# Reading a Binder Interface on a ClbS/DfsB Family Four-Helix Bundle Protein

The target is a ClbS/DfsB family four-helix bundle protein from Actinomycetota.

Target sequence: MSAMGHERIASAATDGLSKLLAVTDAHPGEGLGDAYLGRTTTDVLAHVHAWHALFEGWIAAHQEGGSVPYPAEGYSWKELDSLNEALYKAHAGRSYESVKDALLESHQMVMSLVAQIPESELVEVSRYEWLGDESLGDIAHECLGAHYEWALGILEAAGLT

Starting binder: MTEEEQVEILREILEPEIRELIKSNPSEEEYFEFKERLVGGMFASEGAGLEDFVILFRSLRALLARLYQEANQ

In silico complex, binder last:
């Protein structure tokens, strides 16, 4: 397999989320200082949840046969900082428990979507025009297990264990 | 040094590493371990202005996957 398939995606996502929540549940809403723009553990979870929602939207738009807003409506990959700032503002001020519940729900939704996609479709590079040179499996992993590892890295830089 | 120059230097470093890895006939675990080094760019740009590095890493990840697939056909 030349890209992320079902087993690797699911294993990394399940393990990564478990480790991530073990840390954030011990530090709900705690400030992260310079490690994450003066934001909190809630904001880290909201960022990951927001990317789950983007992934869900890509799959839904693709299944409907229309254009896929990739990475998001009104944003190119050249505007990633602006997109991430907009995602942050959309969730700012939410309680830790509300964001954690949303993250758990979106994690399960993305996992379900990935499980329904044939393995060959996940691993094929440039399977769809909107993917450019990527594979669907790689972007799924980036929204799941890789995102959880990024979040853990932020928490580690902030001194949380 | 400009961001464009930094991106080009990083490409000149990583692209040969990708090609050398593939030439080494890597195990599946070695392949995925290297691929994981290329994943962190999607979300790393918050406030840092690193969009061109994100684009680079996405292209390098695609190159790695294509070369690996070709070598194992």
């Amino acid at each position: 397999m030349s890209a992320m398939g079902h087993e690797r995606i699911a294993s990394a996502a399940t393990d990564g989320l478990s480790k991530l929540l073990a840390v954030t549940d011990a530090h709900p809403g705690e400030g992260l200082g310079d490690a994450y723009l003066g934001r909190t553990t809630t904001d880290v979870l909201a960022h990951v949840h927001a990317w789950h929602a983007l992934f869900e939207g890509w799959i839904a738009a693709h299944q409907e046969g229309g254009s896929v807003p990739y990475p998001a409506e009104g944003y190119s990959w050249k505007e990633l900082d602006s997109l991430n700032e907009a995602l942050y503002k959309a969730h700012a001020g939410r309680s830790y428990e509300s964001v954690k519940d949303a993250l758990l729900e979106s994690h399960q939704m993305v996992m379900s979507l990935v499980a329904q996609i044939p393995e060959s479709e996940l691993v094929e590079v440039s399977r769809y025009e909107w993917l450019g040179d990527e594979s669907l499996g790689d972007i799924a992993h980036e929204c799941l297990g890789a995102h959880y590892e990024w979040a853990l890295g932020i928490l580690e830089a902030a001194g949380l264990t | 040094m400009t961001e464009e120059e930094q991106v080009e230097i990083l490409r000149e470093i990583l692209e040969p590493e990708i090609r050398e890895l593939i030439k080494s006939n890597p195990s599946e675990e070695e392949y995925f371990e290297f691929k994981e080094r290329l994943v962190g760019g999607m979300f790393a740009s918050e406030g840092a202005g690193l969009e061109d590095f994100v684009i680079l890493f996405r292209s390098l990840r695609a190159l790695l996957a294509r070369l690996y697939q070709e070598a194992n056909q």

Every structure here, and every reported effect on binding, comes from computation and not from an experiment.

## The middle of helix 2: positions 35 and 39

Problem: The first trial makes one swap on the binder's helix 2, lysine 35 to serine. The starting design is the incumbent. What happens when a long, charged side chain becomes a short, neutral one?

Solution: The variant scores far below the incumbent, which stays. In the incumbent, Lys35 forms a salt bridge with the target's Asp138. The model finds no reliable placement for the serine version, so its new contacts can't be read. A likely reason is that serine has neither the charge nor the length to replace that bridge.

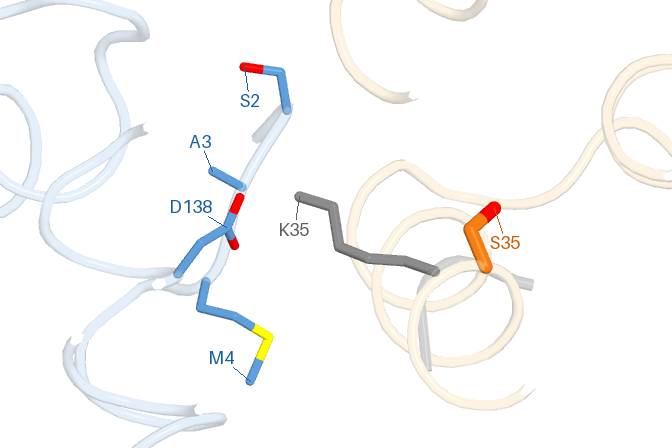
Lysine 35 to serine, with the variant laid onto the earlier design's pose, near target residues Met4 and Asp138; the old side chain is gray, the new one orange and the target's residues blue. In every panel, a dashed line is a polar contact in that particular model; the discussion ignores those that don't recur across predictions.

Problem: The next trial moves along helix 2 to the swap valine 39 to aspartate. What does an acid do where a greasy side chain was?

Solution: It is expected to be a far stronger binder, and it becomes the incumbent, so Asp39 is carried forward. Val39 packs against the target's Glu142 and Ala146, whereas Asp39 only grazes His141 and Ala146. Elsewhere, Lys35 now also packs on Met4 and Asp138, and Glu46 on Leu80, but Glu36 loses its hydrogen bond to His141. With contacts both won and lost, the interface doesn't clearly explain so large a gain.

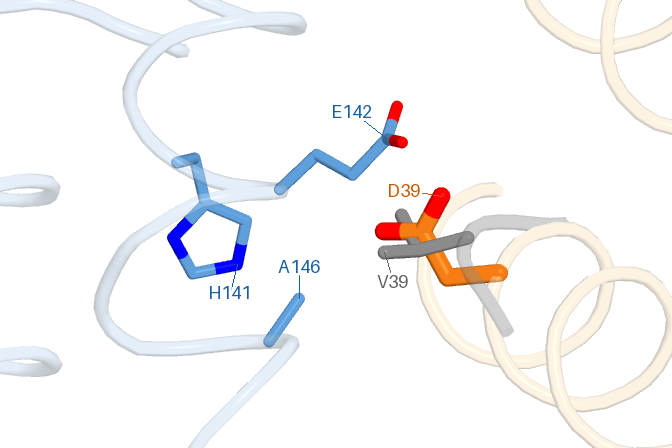
Valine 39 to aspartate, beside target residues His141, Glu142 and Ala146.

## Across helices 2 and 3: positions 32, 51 and 69

Problem: Two swaps arrive together: phenylalanine 32 to glutamine on helix 2, and glutamate 51 to tryptophan on helix 3. Can the interface take a polar group at one site and a large aromatic at the other?

Solution: By the model, this pair is far less likely to bind, and the incumbent stays. Phe32 packs on the target's Ala3, Met4 and Arg8. The side chain of Glu51 hydrogen-bonds to the backbone of Leu80 and Asp81, despite the like charge of Asp81 nearby. Neither new side chain gets a trustworthy position. Glutamine is a poorer match for a nonpolar neighbor such as Met4, and tryptophan lacks glutamate's acid group, so either swap could be to blame.

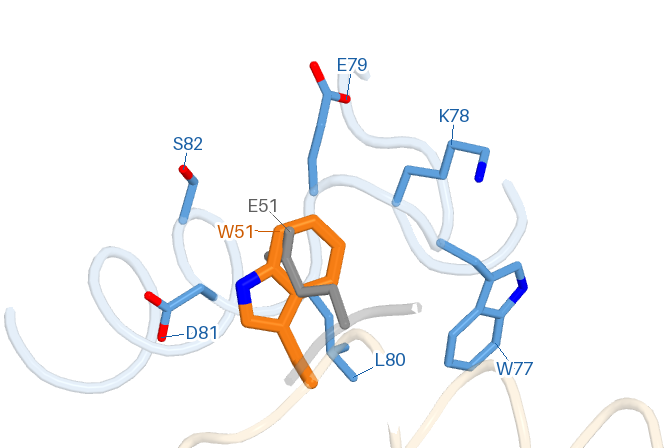
Glutamate 51 to tryptophan, near target residues Lys78, Glu79, Leu80 and Asp81.

Problem: Another pair, both on helix 3, swaps glutamate 51 to serine and glutamine 69 to glutamate. Does a smaller polar group at 51, with a new charge at 69, change the balance?

Solution: The score hardly moves, and the incumbent is kept. Ser51 trades Glu51's contacts for a side-chain hydrogen bond to the backbone of the target's Lys78, and packs on that residue. Gln69 hydrogen-bonds to the backbone of Val125, while Glu69 merely brushes Val123, Glu124 and Val125. Serine may partly stand in for glutamate because it can still hydrogen-bond, but the pair could also hide two opposing effects.

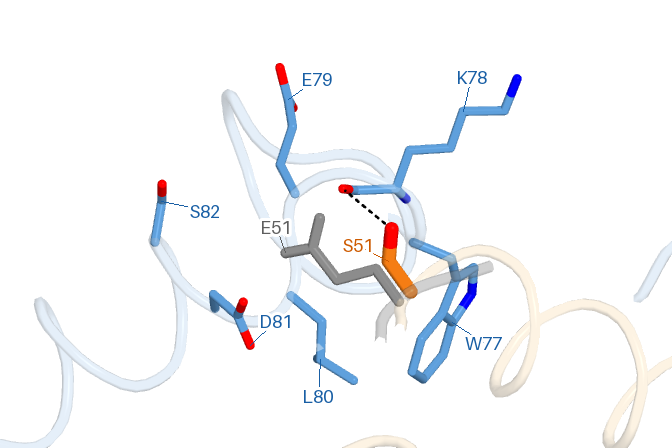
Glutamate 51 to serine, near target residues Lys78, Leu80 and Asp81.

## The charged face of helix 3: positions 58, 61, 62 and 66

Problem: Two arginines on helix 3 lose their charge at once, through the swaps arginine 58 to leucine and arginine 66 to leucine. How much does the interface depend on them?

Solution: The double swap is predicted to destabilize the complex severely, so it is dropped. Arg58 hydrogen-bonds to the target's Tyr70, packs on Trp77 and forms salt bridges with Glu134 and Glu142. Arg66 scarcely meets Val125. No dependable pose emerges for either leucine. Arg58 has more contacts to lose, and leucine can't pair with acids, but this trial alone doesn't divide the blame.

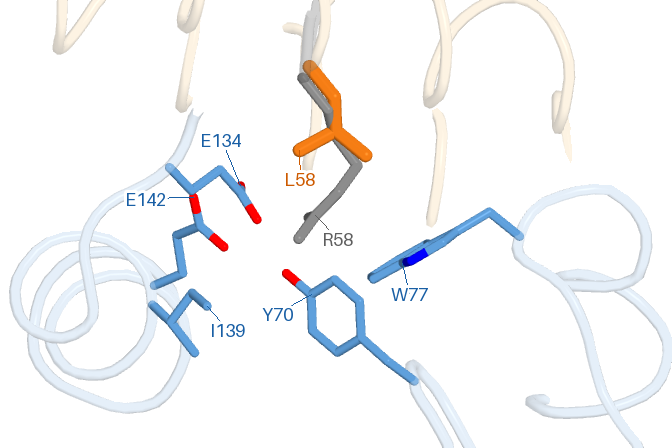
Arginine 58 to leucine, near target residues Tyr70, Trp77, Glu134 and Glu142.

Problem: Between those arginines, still on helix 3, comes a modest swap: alanine 62 to valine. Is there room for a slightly larger side chain?

Solution: The variant scores far below the incumbent and is set aside. Both Ala62 and Val62 pack on the target's Asp133 and Glu134, so the direct contacts look unchanged. What disappears is the salt bridge between the neighboring Arg61 and Glu134. One inference is that valine's extra bulk disturbs this close-fitting, charged spot.

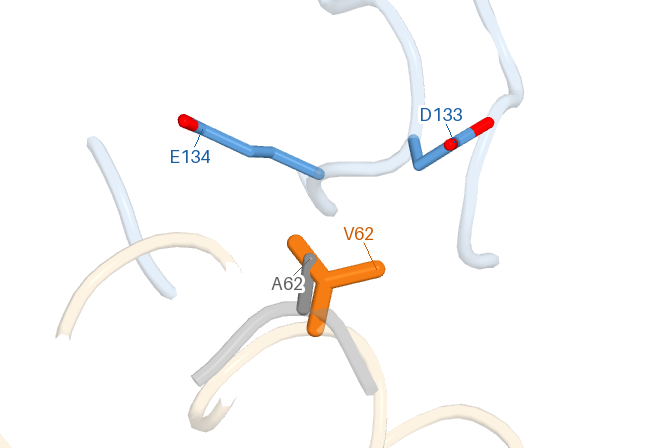
Alanine 62 to valine, beside target residues Asp133 and Glu134.

Problem: The neighbor itself is next, with the helix 3 swap arginine 61 to asparagine. Can a shorter, uncharged polar group do the same work?

Solution: It is expected to reduce affinity sharply, and the incumbent holds its place. Arg61 forms salt bridges with the target's Glu134 and Glu142 and packs on Asp138; Asn61 keeps no lasting contact with the target. Lys35 also stops packing on Asp138, and Asp39 ends up close to the like-charged Glu142. Losing a positive charge among three target acids probably accounts for much of the drop.

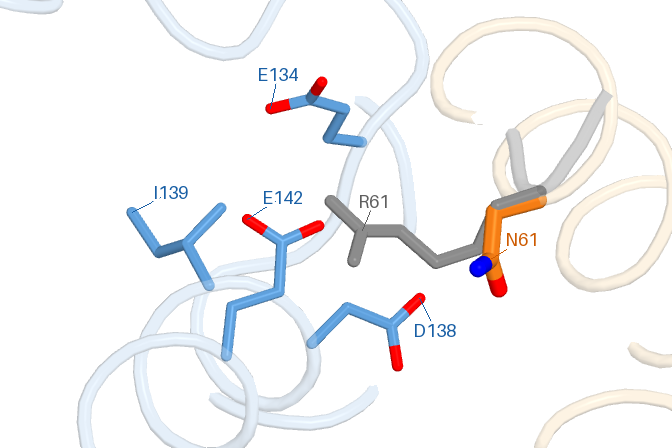
Arginine 61 to asparagine, near target residues Glu134, Asp138 and Glu142.

## The later part of helix 2: positions 43 and 46

Problem: Back on helix 2, phenylalanine 43 to leucine removes an aromatic ring but leaves a nonpolar side chain. Does the ring matter?

Solution: The two versions come out about level, and the incumbent keeps Phe43. Either side chain packs on the target's Ala146, His147 and Trp150, and the only other change noted is that Glu51 now packs on Lys78. It seems that a sizable nonpolar group is enough here, aromatic or not.

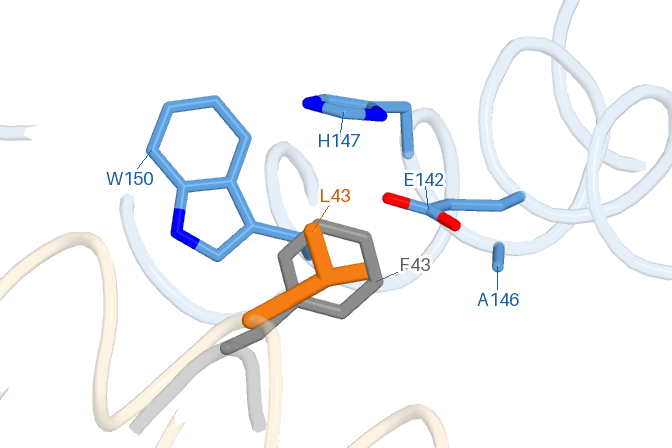
Phenylalanine 43 to leucine, beside target residues Ala146, His147 and Trp150.

Problem: A paired trial swaps glutamate 46 to tryptophan on helix 2 and arginine 58 to glutamate on helix 3. What follows when one acid is lost and another appears in place of a base?

Solution: By the model, the variant is much less likely to bind, and nothing is carried forward. Glu46 packs on the target's Leu80 and hydrogen-bonds to Asn84, while Arg58 has its contacts with Tyr70, Trp77, Glu134 and Glu142. The model can't place either replacement with confidence. Putting an acid at 58, facing two target acids, should cause repulsion, though the tryptophan may do harm as well.

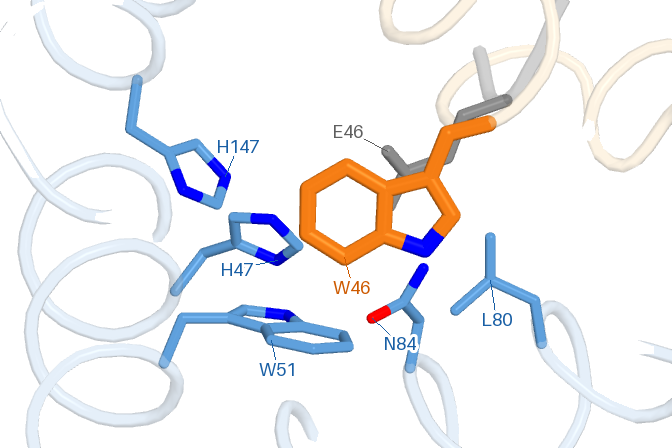
Glutamate 46 to tryptophan, with the variant laid onto the earlier design's pose, near target residues Leu80 and Asn84.

## Two basic positions: 35 and 66

Problem: This trial returns to two positions seen before, swapping lysine 35 to tyrosine on helix 2 and arginine 66 to lysine on helix 3. Can an aromatic with a polar tip replace a charged lysine at 35?

Solution: The pair is predicted to stabilize the complex by a plain margin. It becomes the incumbent, carrying Tyr35 and Lys66 forward along with Asp39. Tyr35 still packs on the target's Met4 and Asp138, with a hydrogen bond to Asp138 in place of the salt bridge. Lys66 packs on Val125, which Arg66 hardly reached. Tyrosine may suit this mixed spot by offering both a ring and a polar group, but the trial doesn't separate the two swaps.

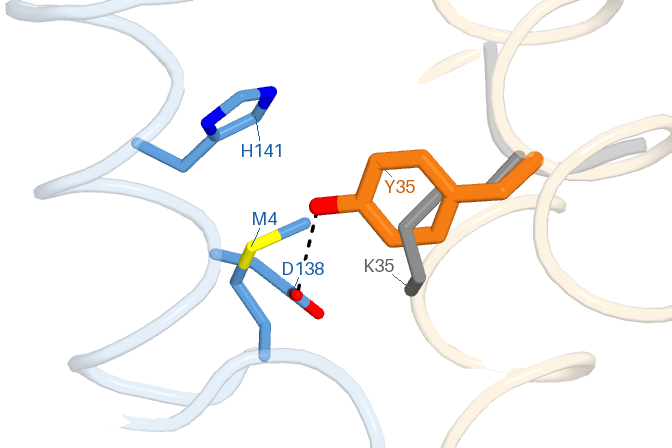
Lysine 35 to tyrosine, near target residues Met4 and Asp138.

## The end of helix 3 and its neighbors: positions 69, 39, 49, 35 and 32

Problem: One swap near the end of helix 3, glutamine 69 to leucine, keeps a similar size but removes the polar group. Is that a fair exchange?

Solution: This variant scores far below the incumbent, which remains. The side chain of Gln69 hydrogen-bonds to the backbone of the target's Val123, something leucine can't do, and no firm pose is found for Leu69. Glu69 also lacked such a bond earlier, in a pair that came out even, so the need may be for a polar side chain more than for that one bond.

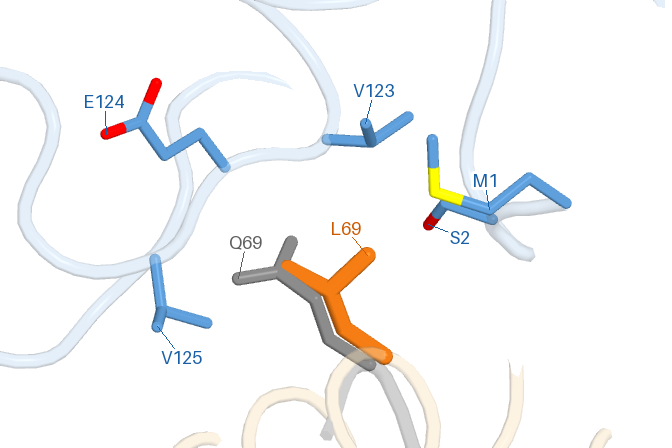
Glutamine 69 to leucine, with the variant laid onto the earlier design's pose, near target residues Val123, Glu124 and Val125.

Problem: Two swaps now add bulk: aspartate 39 to tyrosine on helix 2, and glycine 49 to histidine in the loop that follows. Will larger side chains find new contacts?

Solution: The complex is expected to be far weaker, and the incumbent stays. Asp39 only skims the target's His141 and Ala146, and Gly49 is just as lightly placed against Asp81. Neither new side chain can be positioned reliably. Extra bulk at either site might be the trouble, but such slight contacts don't explain a loss this large.

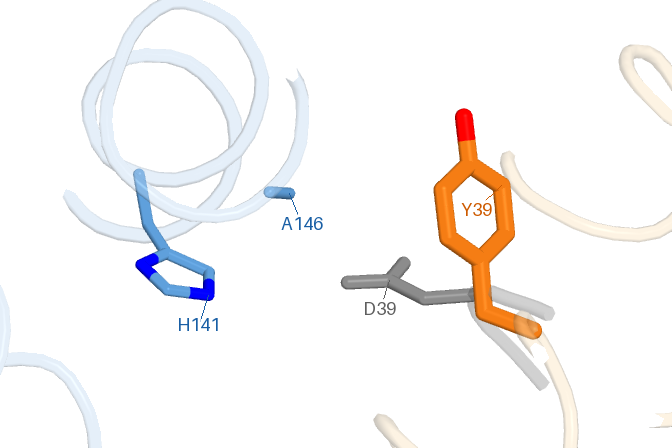
Aspartate 39 to tyrosine, with the variant laid onto the earlier design's pose, near target residues His141 and Ala146.

Problem: The swaps tyrosine 35 to serine and glutamine 69 to leucine are now made together. How does the interface fare with both side chains changed?

Solution: It is predicted to destabilize the complex heavily, and the incumbent is unchanged. At stake are Tyr35's packing on the target's Met4 and Asp138, its hydrogen bond to Asp138, and Gln69's bond to the backbone of Val123. The variant has no pose clear enough to show what replaces them. Leucine 69 was just as damaging by itself, so this trial says little new about serine 35.

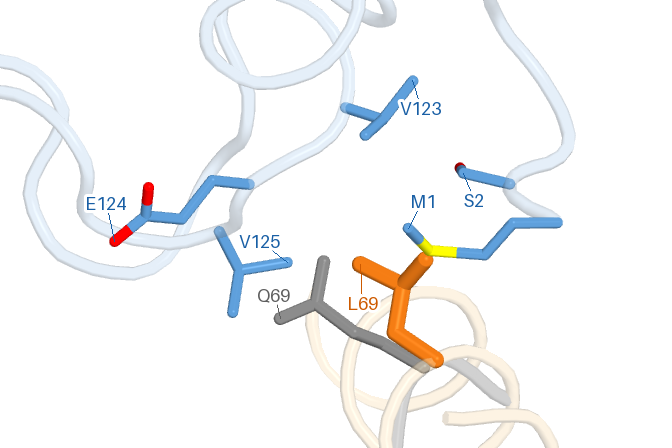
Glutamine 69 to leucine, in the trial that also changes Tyr35, with the variant laid onto the earlier design's pose near target residues Val123 and Val125.

Problem: Leucine at 69 appears again, this time with phenylalanine 32 to leucine on helix 2. Does a smaller nonpolar group at 32 hold its ground?

Solution: Affinity is expected to fall a long way, so neither swap is kept. Phe32 packs on the target's Ala3, Met4 and Arg8; Leu32 keeps only Arg8. Leu69 loses the hydrogen bond to Val123 and hardly meets Met1, though Glu51 gains packing on Leu80. Leucine's smaller size may explain the lost contacts at 32, but the swap at 69 could account for the drop without it.

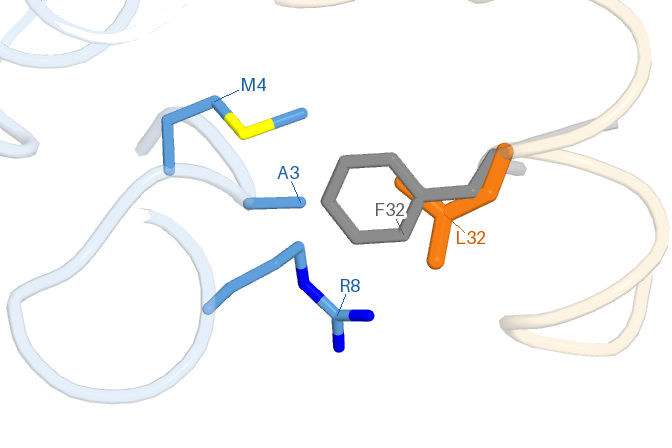
Phenylalanine 32 to leucine, in the trial that also changes Gln69, near target residues Ala3, Met4 and Arg8.

## Helix 1 and the two long helices: positions 16, 32 and 58

Problem: Leucine 32 gets a different partner: proline 16 to alanine on helix 1, together with phenylalanine 32 to leucine on helix 2. What does this pairing show?

Solution: The result scores far below the incumbent, which stays in place. Neither Pro16 nor Ala16 has a steady contact with the target. Leu32 keeps its packing on Ala3 and Arg8 but loses Met4, while Gln69 gains packing on Met1. Leucine's smaller reach is again a plausible cause, yet the change at 16 could matter to the binder's own fold, and the contacts alone don't account for so large a drop.

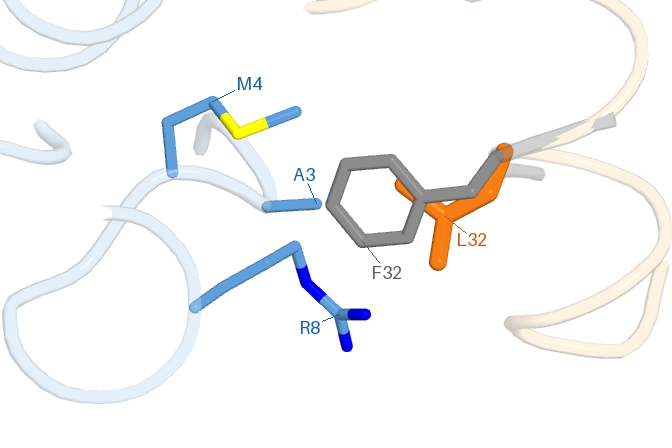
Phenylalanine 32 to leucine, in the trial that also changes Pro16, near target residues Ala3, Met4 and Arg8.

Problem: On helix 3, arginine 58 to glutamine is tried by itself. Is a polar side chain without a charge sufficient?

Solution: It is expected to be a plainly weaker binder, and the incumbent keeps Arg58. Gln58 still packs on the target's Trp77, but the hydrogen bond to Tyr70 and the salt bridges with Glu134 and Glu142 are gone. Glu51's new packing on Leu80 doesn't make up for it. The missing positive charge is the likeliest reason, since the packing on Trp77 survives.

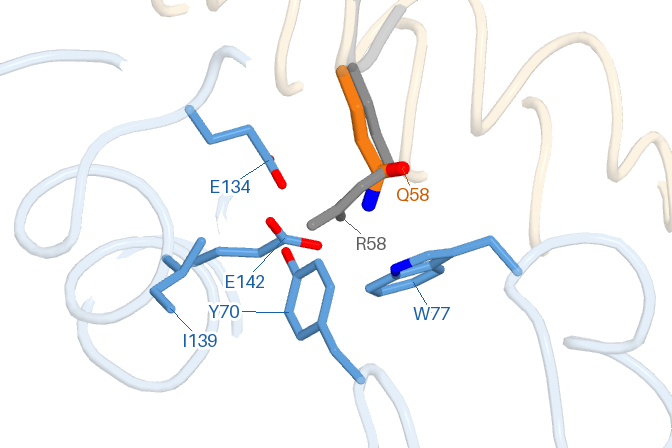
Arginine 58 to glutamine, near target residues Tyr70, Trp77, Glu134 and Glu142.

## The final design

The overall best is the incumbent with Asp39, Tyr35 and Lys66, which scores far above the starting design.

Final binder: MTEEEQVEILREILEPEIRELIKSNPSEEEYFEFYERLDGGMFASEGAGLEDFVILFRSLRALLAKLYQEANQ

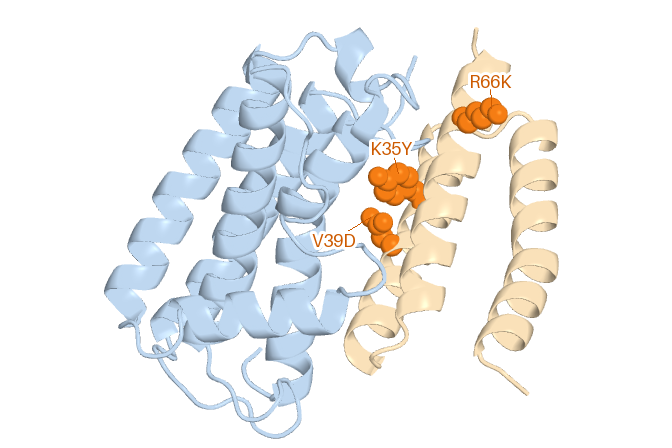
The whole final complex, with the target in pale blue, the binder in pale orange, and the side chains that differ from the start, at positions 35, 39 and 66, as orange spheres.

## What this target wants from a binder

The predictions favor positive charge on helix 3, facing the target's acids Glu134, Asp138 and Glu142. Arginine is the best choice tried at 58 and 61, and each loses ground when changed alone to a neutral polar residue. Between them, position 62 favors small alanine over valine. Position 66 accepts lysine, and its leucine version was tested only alongside a change at 58.

On helix 2, position 35 favors a long side chain that can both pack on Met4 and engage Asp138: lysine serves, tyrosine is in the better design, and serine fails. Position 39 favors aspartate over valine, for reasons the contacts leave open. Position 43 needs a sizable nonpolar group, either phenylalanine or leucine. Phenylalanine looks best at 32, against Ala3, Met4 and Arg8, though every alternative there came with a second swap.

Near the end of helix 3, position 69 wants a polar side chain, and leucine should be avoided. Glutamate at 46 and at 51 is worth keeping, with serine a possible substitute at 51; tryptophan at either is a risk, though it was tried only in pairs. The same doubt covers bulk at 39 and 49.